# A minibinder against a DUF3551 domain-containing protein from Hyphomonadaceae

Target sequence: MCNHIDLPANAFLTSSSYGPGWDCERGFYQTEASCETVILPANAHLNYSGDGWDCNRPYKQVGEACRMP

Starting binder sequence: NNSPASRADLRELRSVAKKIAKVARKLAEGPSDKLKAEARALIATARPIADRIGNPEVLSFVTDLEEADPSSGEFLNIAYNFHFLIKKLLAQ

In silico complex, binder last:
């Protein structure tokens, strides 16, 4: 039996036997079997992990936006 | 170069890249000559490891880190992307 890895768009193959055999590229987050684009609001940047965003200083998160406090 | 020696160097570089990203995050909170010096020392540590690995993309990131102002948002983005690249290379 062959392990067939269907690589979604915006993903890269991994050699780990744990998980689906792929991870999303930076700037995308995993949903089910796909990599979805992180949508950055104004005054934000990709977070450390690359699967979300953080507000640029001194803006603070209010809902899905970055606003001056 | 995917040799076992190259992967050992990648693991070493991952540790340094993580430290650079942490310093970059702290510098984004406010200027600090001490943290700038720490960032420069970490980048200097990364350079010979990157040279041994010889991967052009890795080398390009080290150059970008050397040239950017450590207090800038540009540096923060470069540092985060650099760490991600090394993790990606190790995951493959």

All structures here are predicted, and each effect rests on a computed interface score rather than a measurement.

## N to D at position 81

In the binder's fourth helix, N81 forms a hydrogen bond with the target's R26. Changed to D, it gives a mutant level with the starting design by the score, and the mutation is not kept. The hydrogen bond becomes a salt bridge, which suggests that either polar partner suits R26.

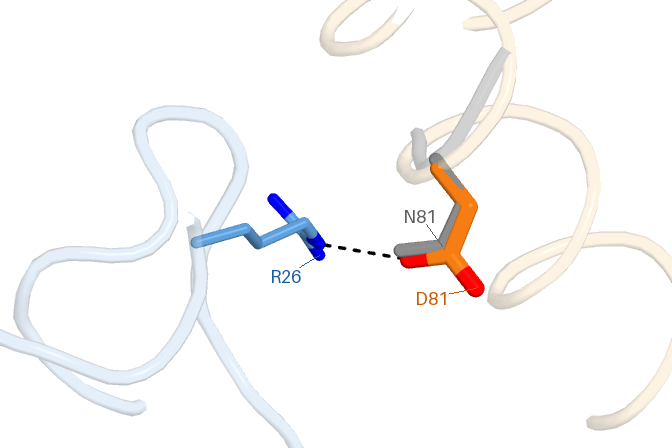
N to D at position 81 beside R26, with the old side chain gray, the new one orange and target residues blue. Only one of the repeated predictions is pictured each time, with dashes for its possible hydrogen bonds; the text goes by what most predictions agree on, which may be fewer bonds.

## N to A at position 77

N77, on the same helix, only grazes the target's H45. The mutant with A here is far inferior by the score, and N stays. No reliable binding pose is predicted, a loss that so faint a contact does not explain.

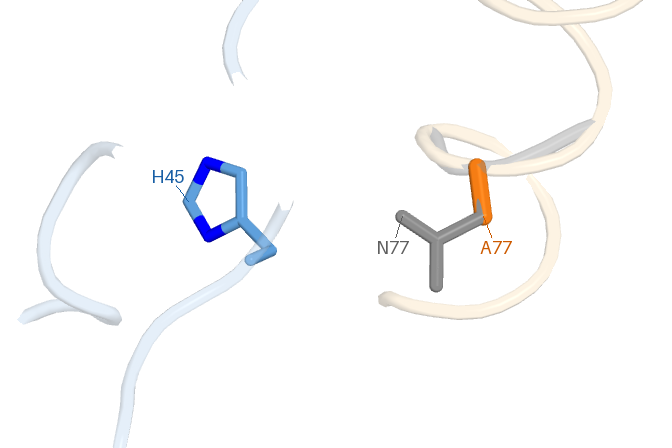
N to A at position 77, overlaid on the earlier design's pose, with the target's H45.

## A to D at position 28

A28, in the binder's first helix, lightly brushes the target's R57. Replacing it with D is superior by the score, and this mutant becomes the best design so far. The new residue makes a hydrogen bond to R57 that involves backbone. Its negative charge may also suit the nearby arginine, although no salt bridge appears.

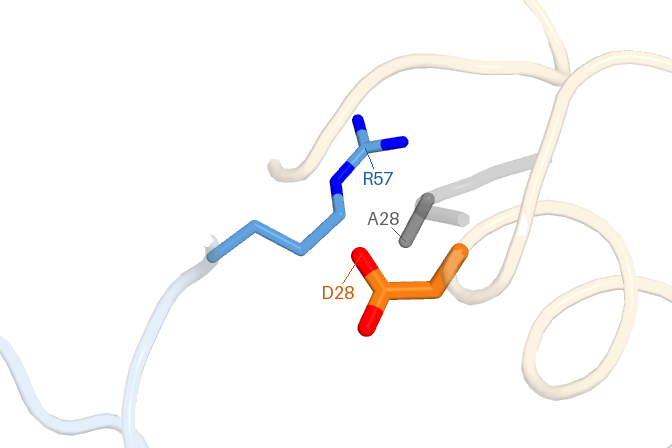
A to D at position 28, shown with the target's R57.

## F to Y at position 84

The ring of F84, in the fourth helix, lies against the target's F12, E25 and R26. With Y in its place, the mutant is far inferior by the score to the best design so far. The model cannot dock it with confidence. The only addition is a hydroxyl, which probably lacks room or a hydrogen-bonding partner in this site.

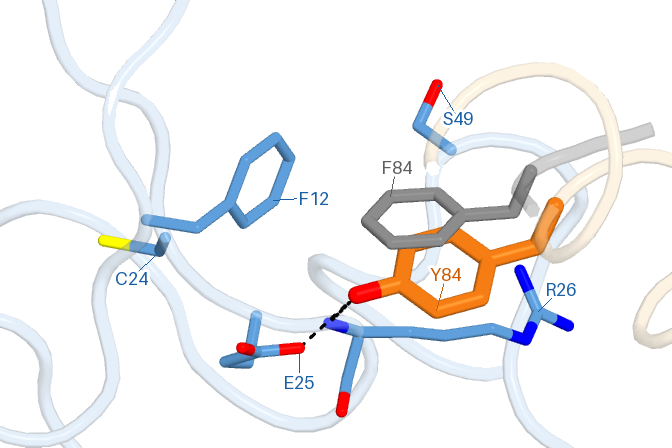
F to Y at position 84 among the target's F12, C24, E25, R26 and S49.

## N to I at position 81

This mutant puts I in place of the binder's N81, the hydrogen-bond partner of the target's R26. By the score it is inferior, so N remains. Isoleucine hardly reaches R26 and has no side-chain group to accept a hydrogen bond. Since D is tolerated, the position seems to need an oxygen facing the arginine.

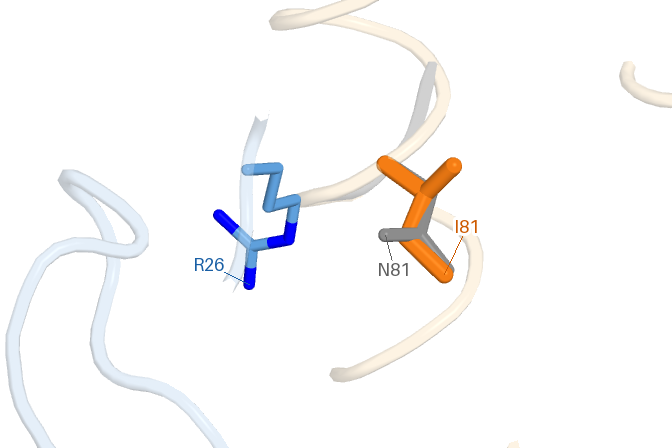
I replacing N at position 81, next to the target's R26.

## F to V at position 84

Here V replaces the binder's F84, which rests on the target's F12, E25 and R26. The result is far inferior by the score, with no dependable pose. Valine is probably too short to span these residues. Together with the Y mutant, this points to a site fitted to a large, wholly nonpolar ring.

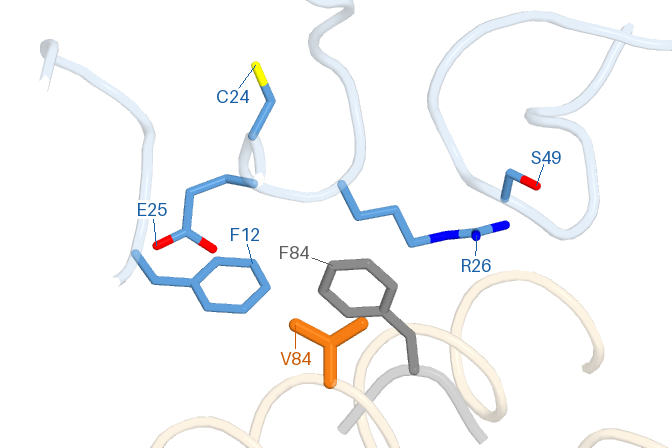
F to V at position 84, with the target's F12, C24, E25, R26 and S49.

## G to E at position 30

G30 sits in the loop after the binder's first helix, in marginal contact with the target's R57. Mutation to E leaves the score essentially unchanged and is not carried forward. The glutamate finds no lasting contact, so an acid merely placed near R57 seems to add little.

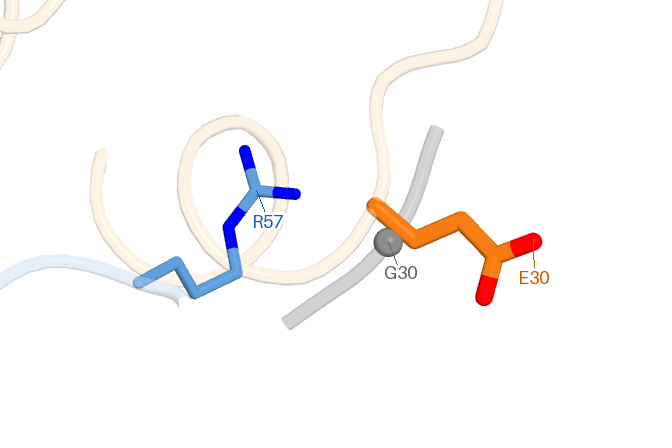
G to E at position 30 near the target's R57.

## A to L at position 91

At the end of the fourth helix, A91 touches the target's T14 and makes backbone hydrogen bonds with its S15. The L mutant proves inferior by the score and is set aside. It keeps those interactions and adds packing against the target's F12, so the contacts do not explain the decline. The extra bulk may fit awkwardly where the two backbones meet.

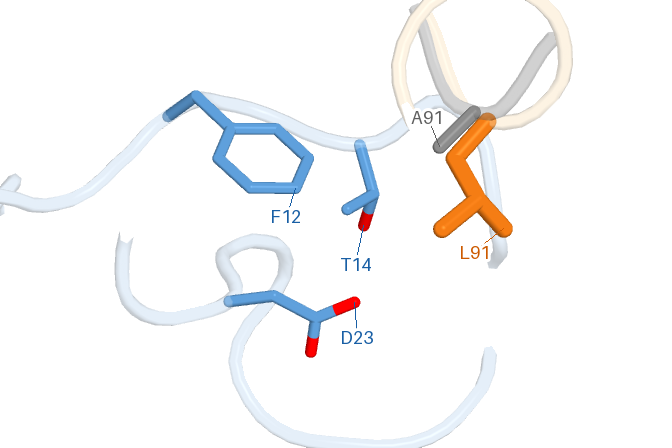
A to L at position 91, shown with the target's F12, T14 and D23.

## L to E at position 76

L76, in the fourth helix, presses against the target's H45. By the score, the mutant carrying E is far inferior. Glutamate retains only a glancing contact with H45, and a charged group is probably a poor substitute for a nonpolar surface against this ring.

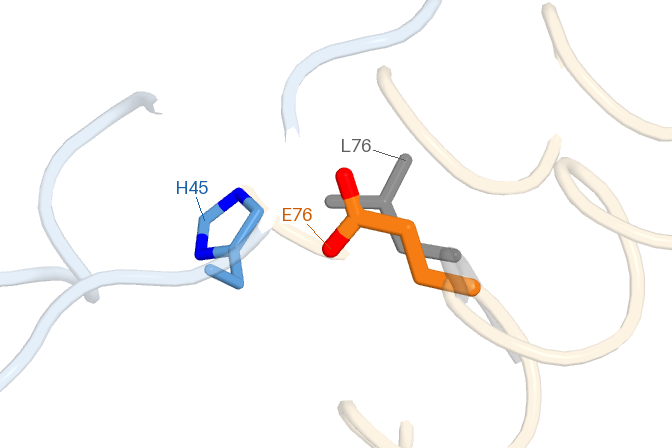
L to E at position 76 beside the target's H45.

## Q to E at position 92

The binder's terminal residue, Q92, skims the target's F12, L13 and S15. Exchanging it for E gives a mutant far inferior by the score. E92 holds no stable contact, and the neighboring A91 loses a backbone hydrogen bond to S15. A second negative charge at the chain's end may unsettle this backbone pairing.

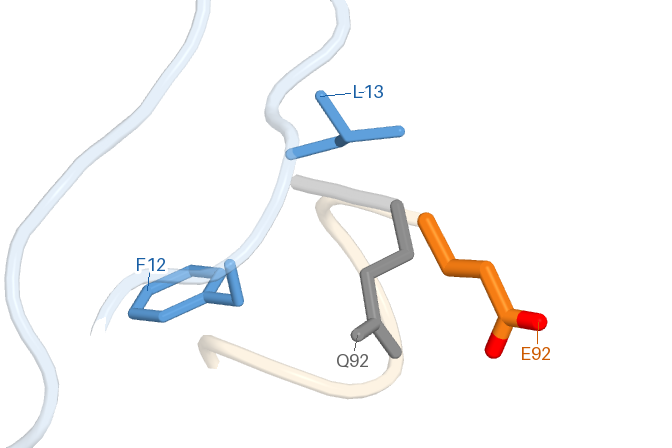
Q to E at position 92, with the target's F12 and L13.

## L to H at position 76

The binder's L76, which lies on the target's H45, now becomes H. This mutant ranks as far inferior by the score, and L is retained. Histidine still packs against H45, so contact alone is not enough. Both E and H are more polar than leucine, suggesting a preference for a hydrophobic side chain.

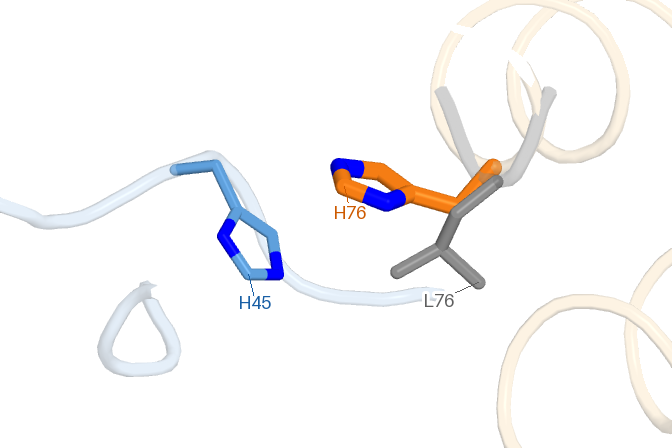
H replacing L at position 76, next to the target's H45.

## Y to R at position 80

Y80, in the fourth helix, packs against the target's N47 and Y48. Putting R there is far inferior by the score. The prediction settles on no trustworthy pose. A flexible, charged chain probably cannot reproduce the broad, flat surface that tyrosine offers this target loop.

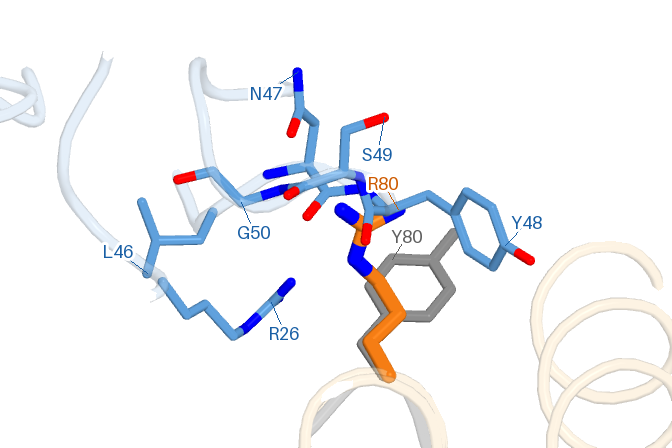
Y to R at position 80, overlaid on the earlier design's pose, with the target's R26, L46, N47, Y48, S49 and G50.

## Y to L at position 80

In this mutant L takes the place of the binder's Y80, which covers the target's N47 and Y48. It too is far inferior by the score, and its placement is uncertain. Hydrophobicity alone appears insufficient. The ring, the hydroxyl or both may matter, as L and R each remove the two together.

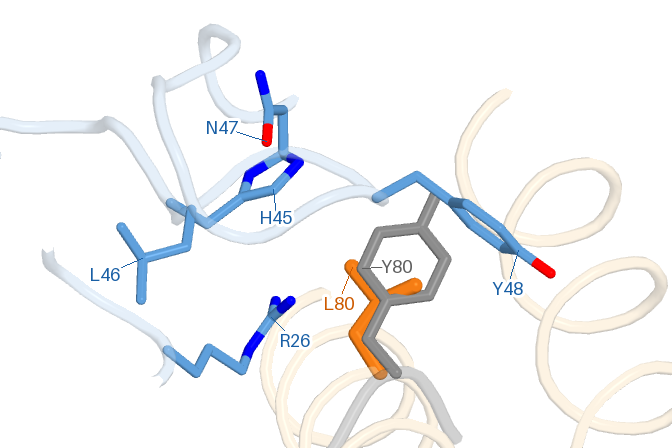
Y to L at position 80 among the target's R26, H45, L46, N47 and Y48.

## K to Q at position 18

K18, in the binder's first helix, just reaches the target's Y48. The Q mutant is about equal to the best design so far by the score and is not adopted. Glutamine touches Y48 just as lightly, so the positive charge seems to contribute little.

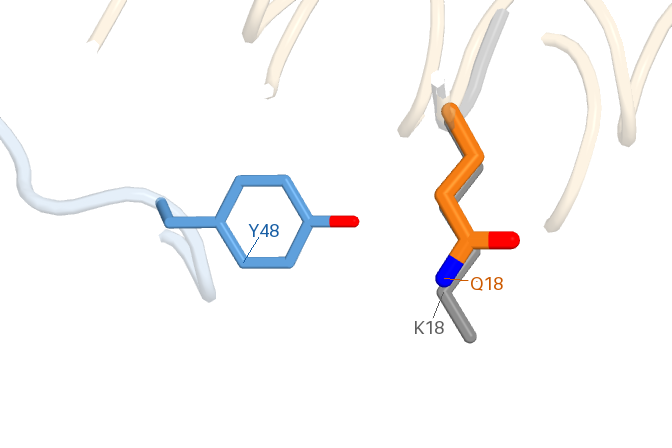
K to Q at position 18 near the target's Y48.

## N to R at position 77

The binder's N77, in faint contact with the target's H45, is changed to R. The mutant is superior by the score and becomes the best design so far, with D28 retained. R77 has no persistent target contact, so the contacts leave the gain unexplained. Given the result with A, a polar side chain larger than a methyl group may help indirectly.

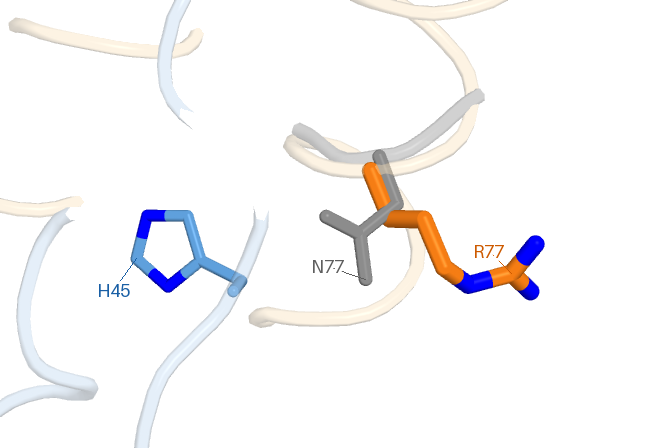
N to R at position 77, shown with the target's H45.

## G to L at position 73

G73, in the fourth helix, makes no regular contact with the target. With L here, the design is superior by the score, and the mutation joins D28 and R77 in the best design so far. L73 packs against the target's H45 and N56, probably filling space beside L76 that glycine leaves empty. Leucine also favors a helix more than glycine does.

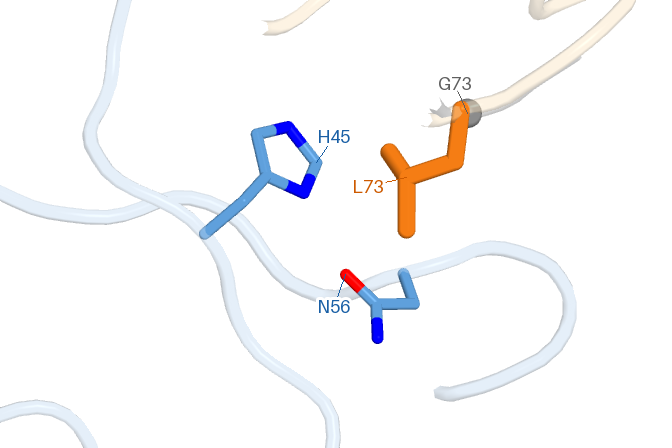
G to L at position 73, with the target's H45 and N56.

## K to I at position 18

The binder's K18, at the fringe of the target's Y48, is mutated to I. The score shows no real difference, and K stays. Isoleucine likewise only brushes Y48. With charged, polar and nonpolar residues all comparable, this position appears peripheral.

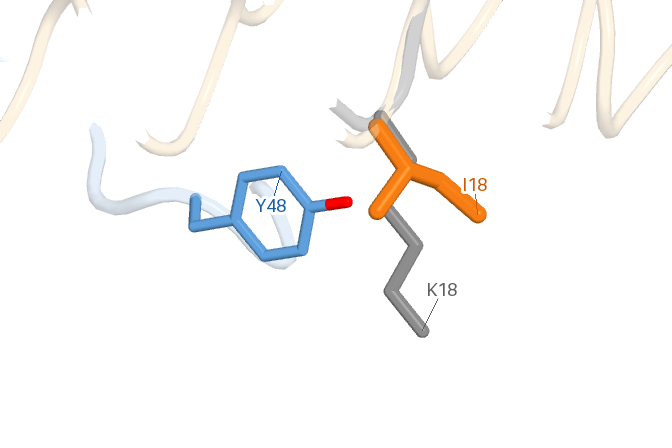
I replacing K at position 18, near the target's Y48.

## The resulting design

The best design overall carries A to D at position 28, G to L at position 73 and N to R at position 77. It is far superior to the starting design by the score, and its interface is predicted with confidence.

Final binder sequence: NNSPASRADLRELRSVAKKIAKVARKLDEGPSDKLKAEARALIATARPIADRIGNPEVLSFVTDLEEADPSSLEFLRIAYNFHFLIKKLLAQ

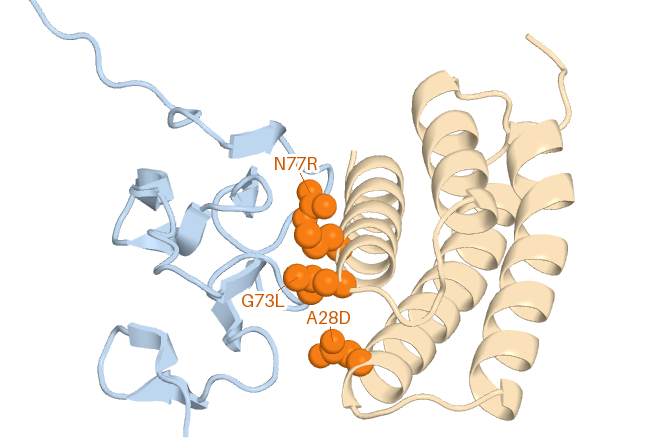
The final complex, with the target pale blue, the binder pale orange and side chains that differ from the start as orange spheres.

## What the target wants from a binder

The predictions favor an interface carried mainly by the binder's fourth helix. Leucines at 73 and 76 cover the target's H45, Y80 lies on its N47 and Y48, and F84 spans its F12, E25 and R26. Position 81 needs a polar partner for R26, either N or D. A small A91 and a neutral Q92 suit the backbone pairing with the target's S15. D is favored at 28, by the target's R57, and R at 77, for reasons that remain unclear.

Other modelled contacts go untested: the binder's A21 and H83 meet the target's Y48, and its K88 packs against F12 and forms a salt bridge with E25.

The predictions disfavor E or H at 76, A at 77, R or L at 80, I at 81, Y or V at 84, L at 91 and E at 92. The mutations tried at 18 and 30 make little difference.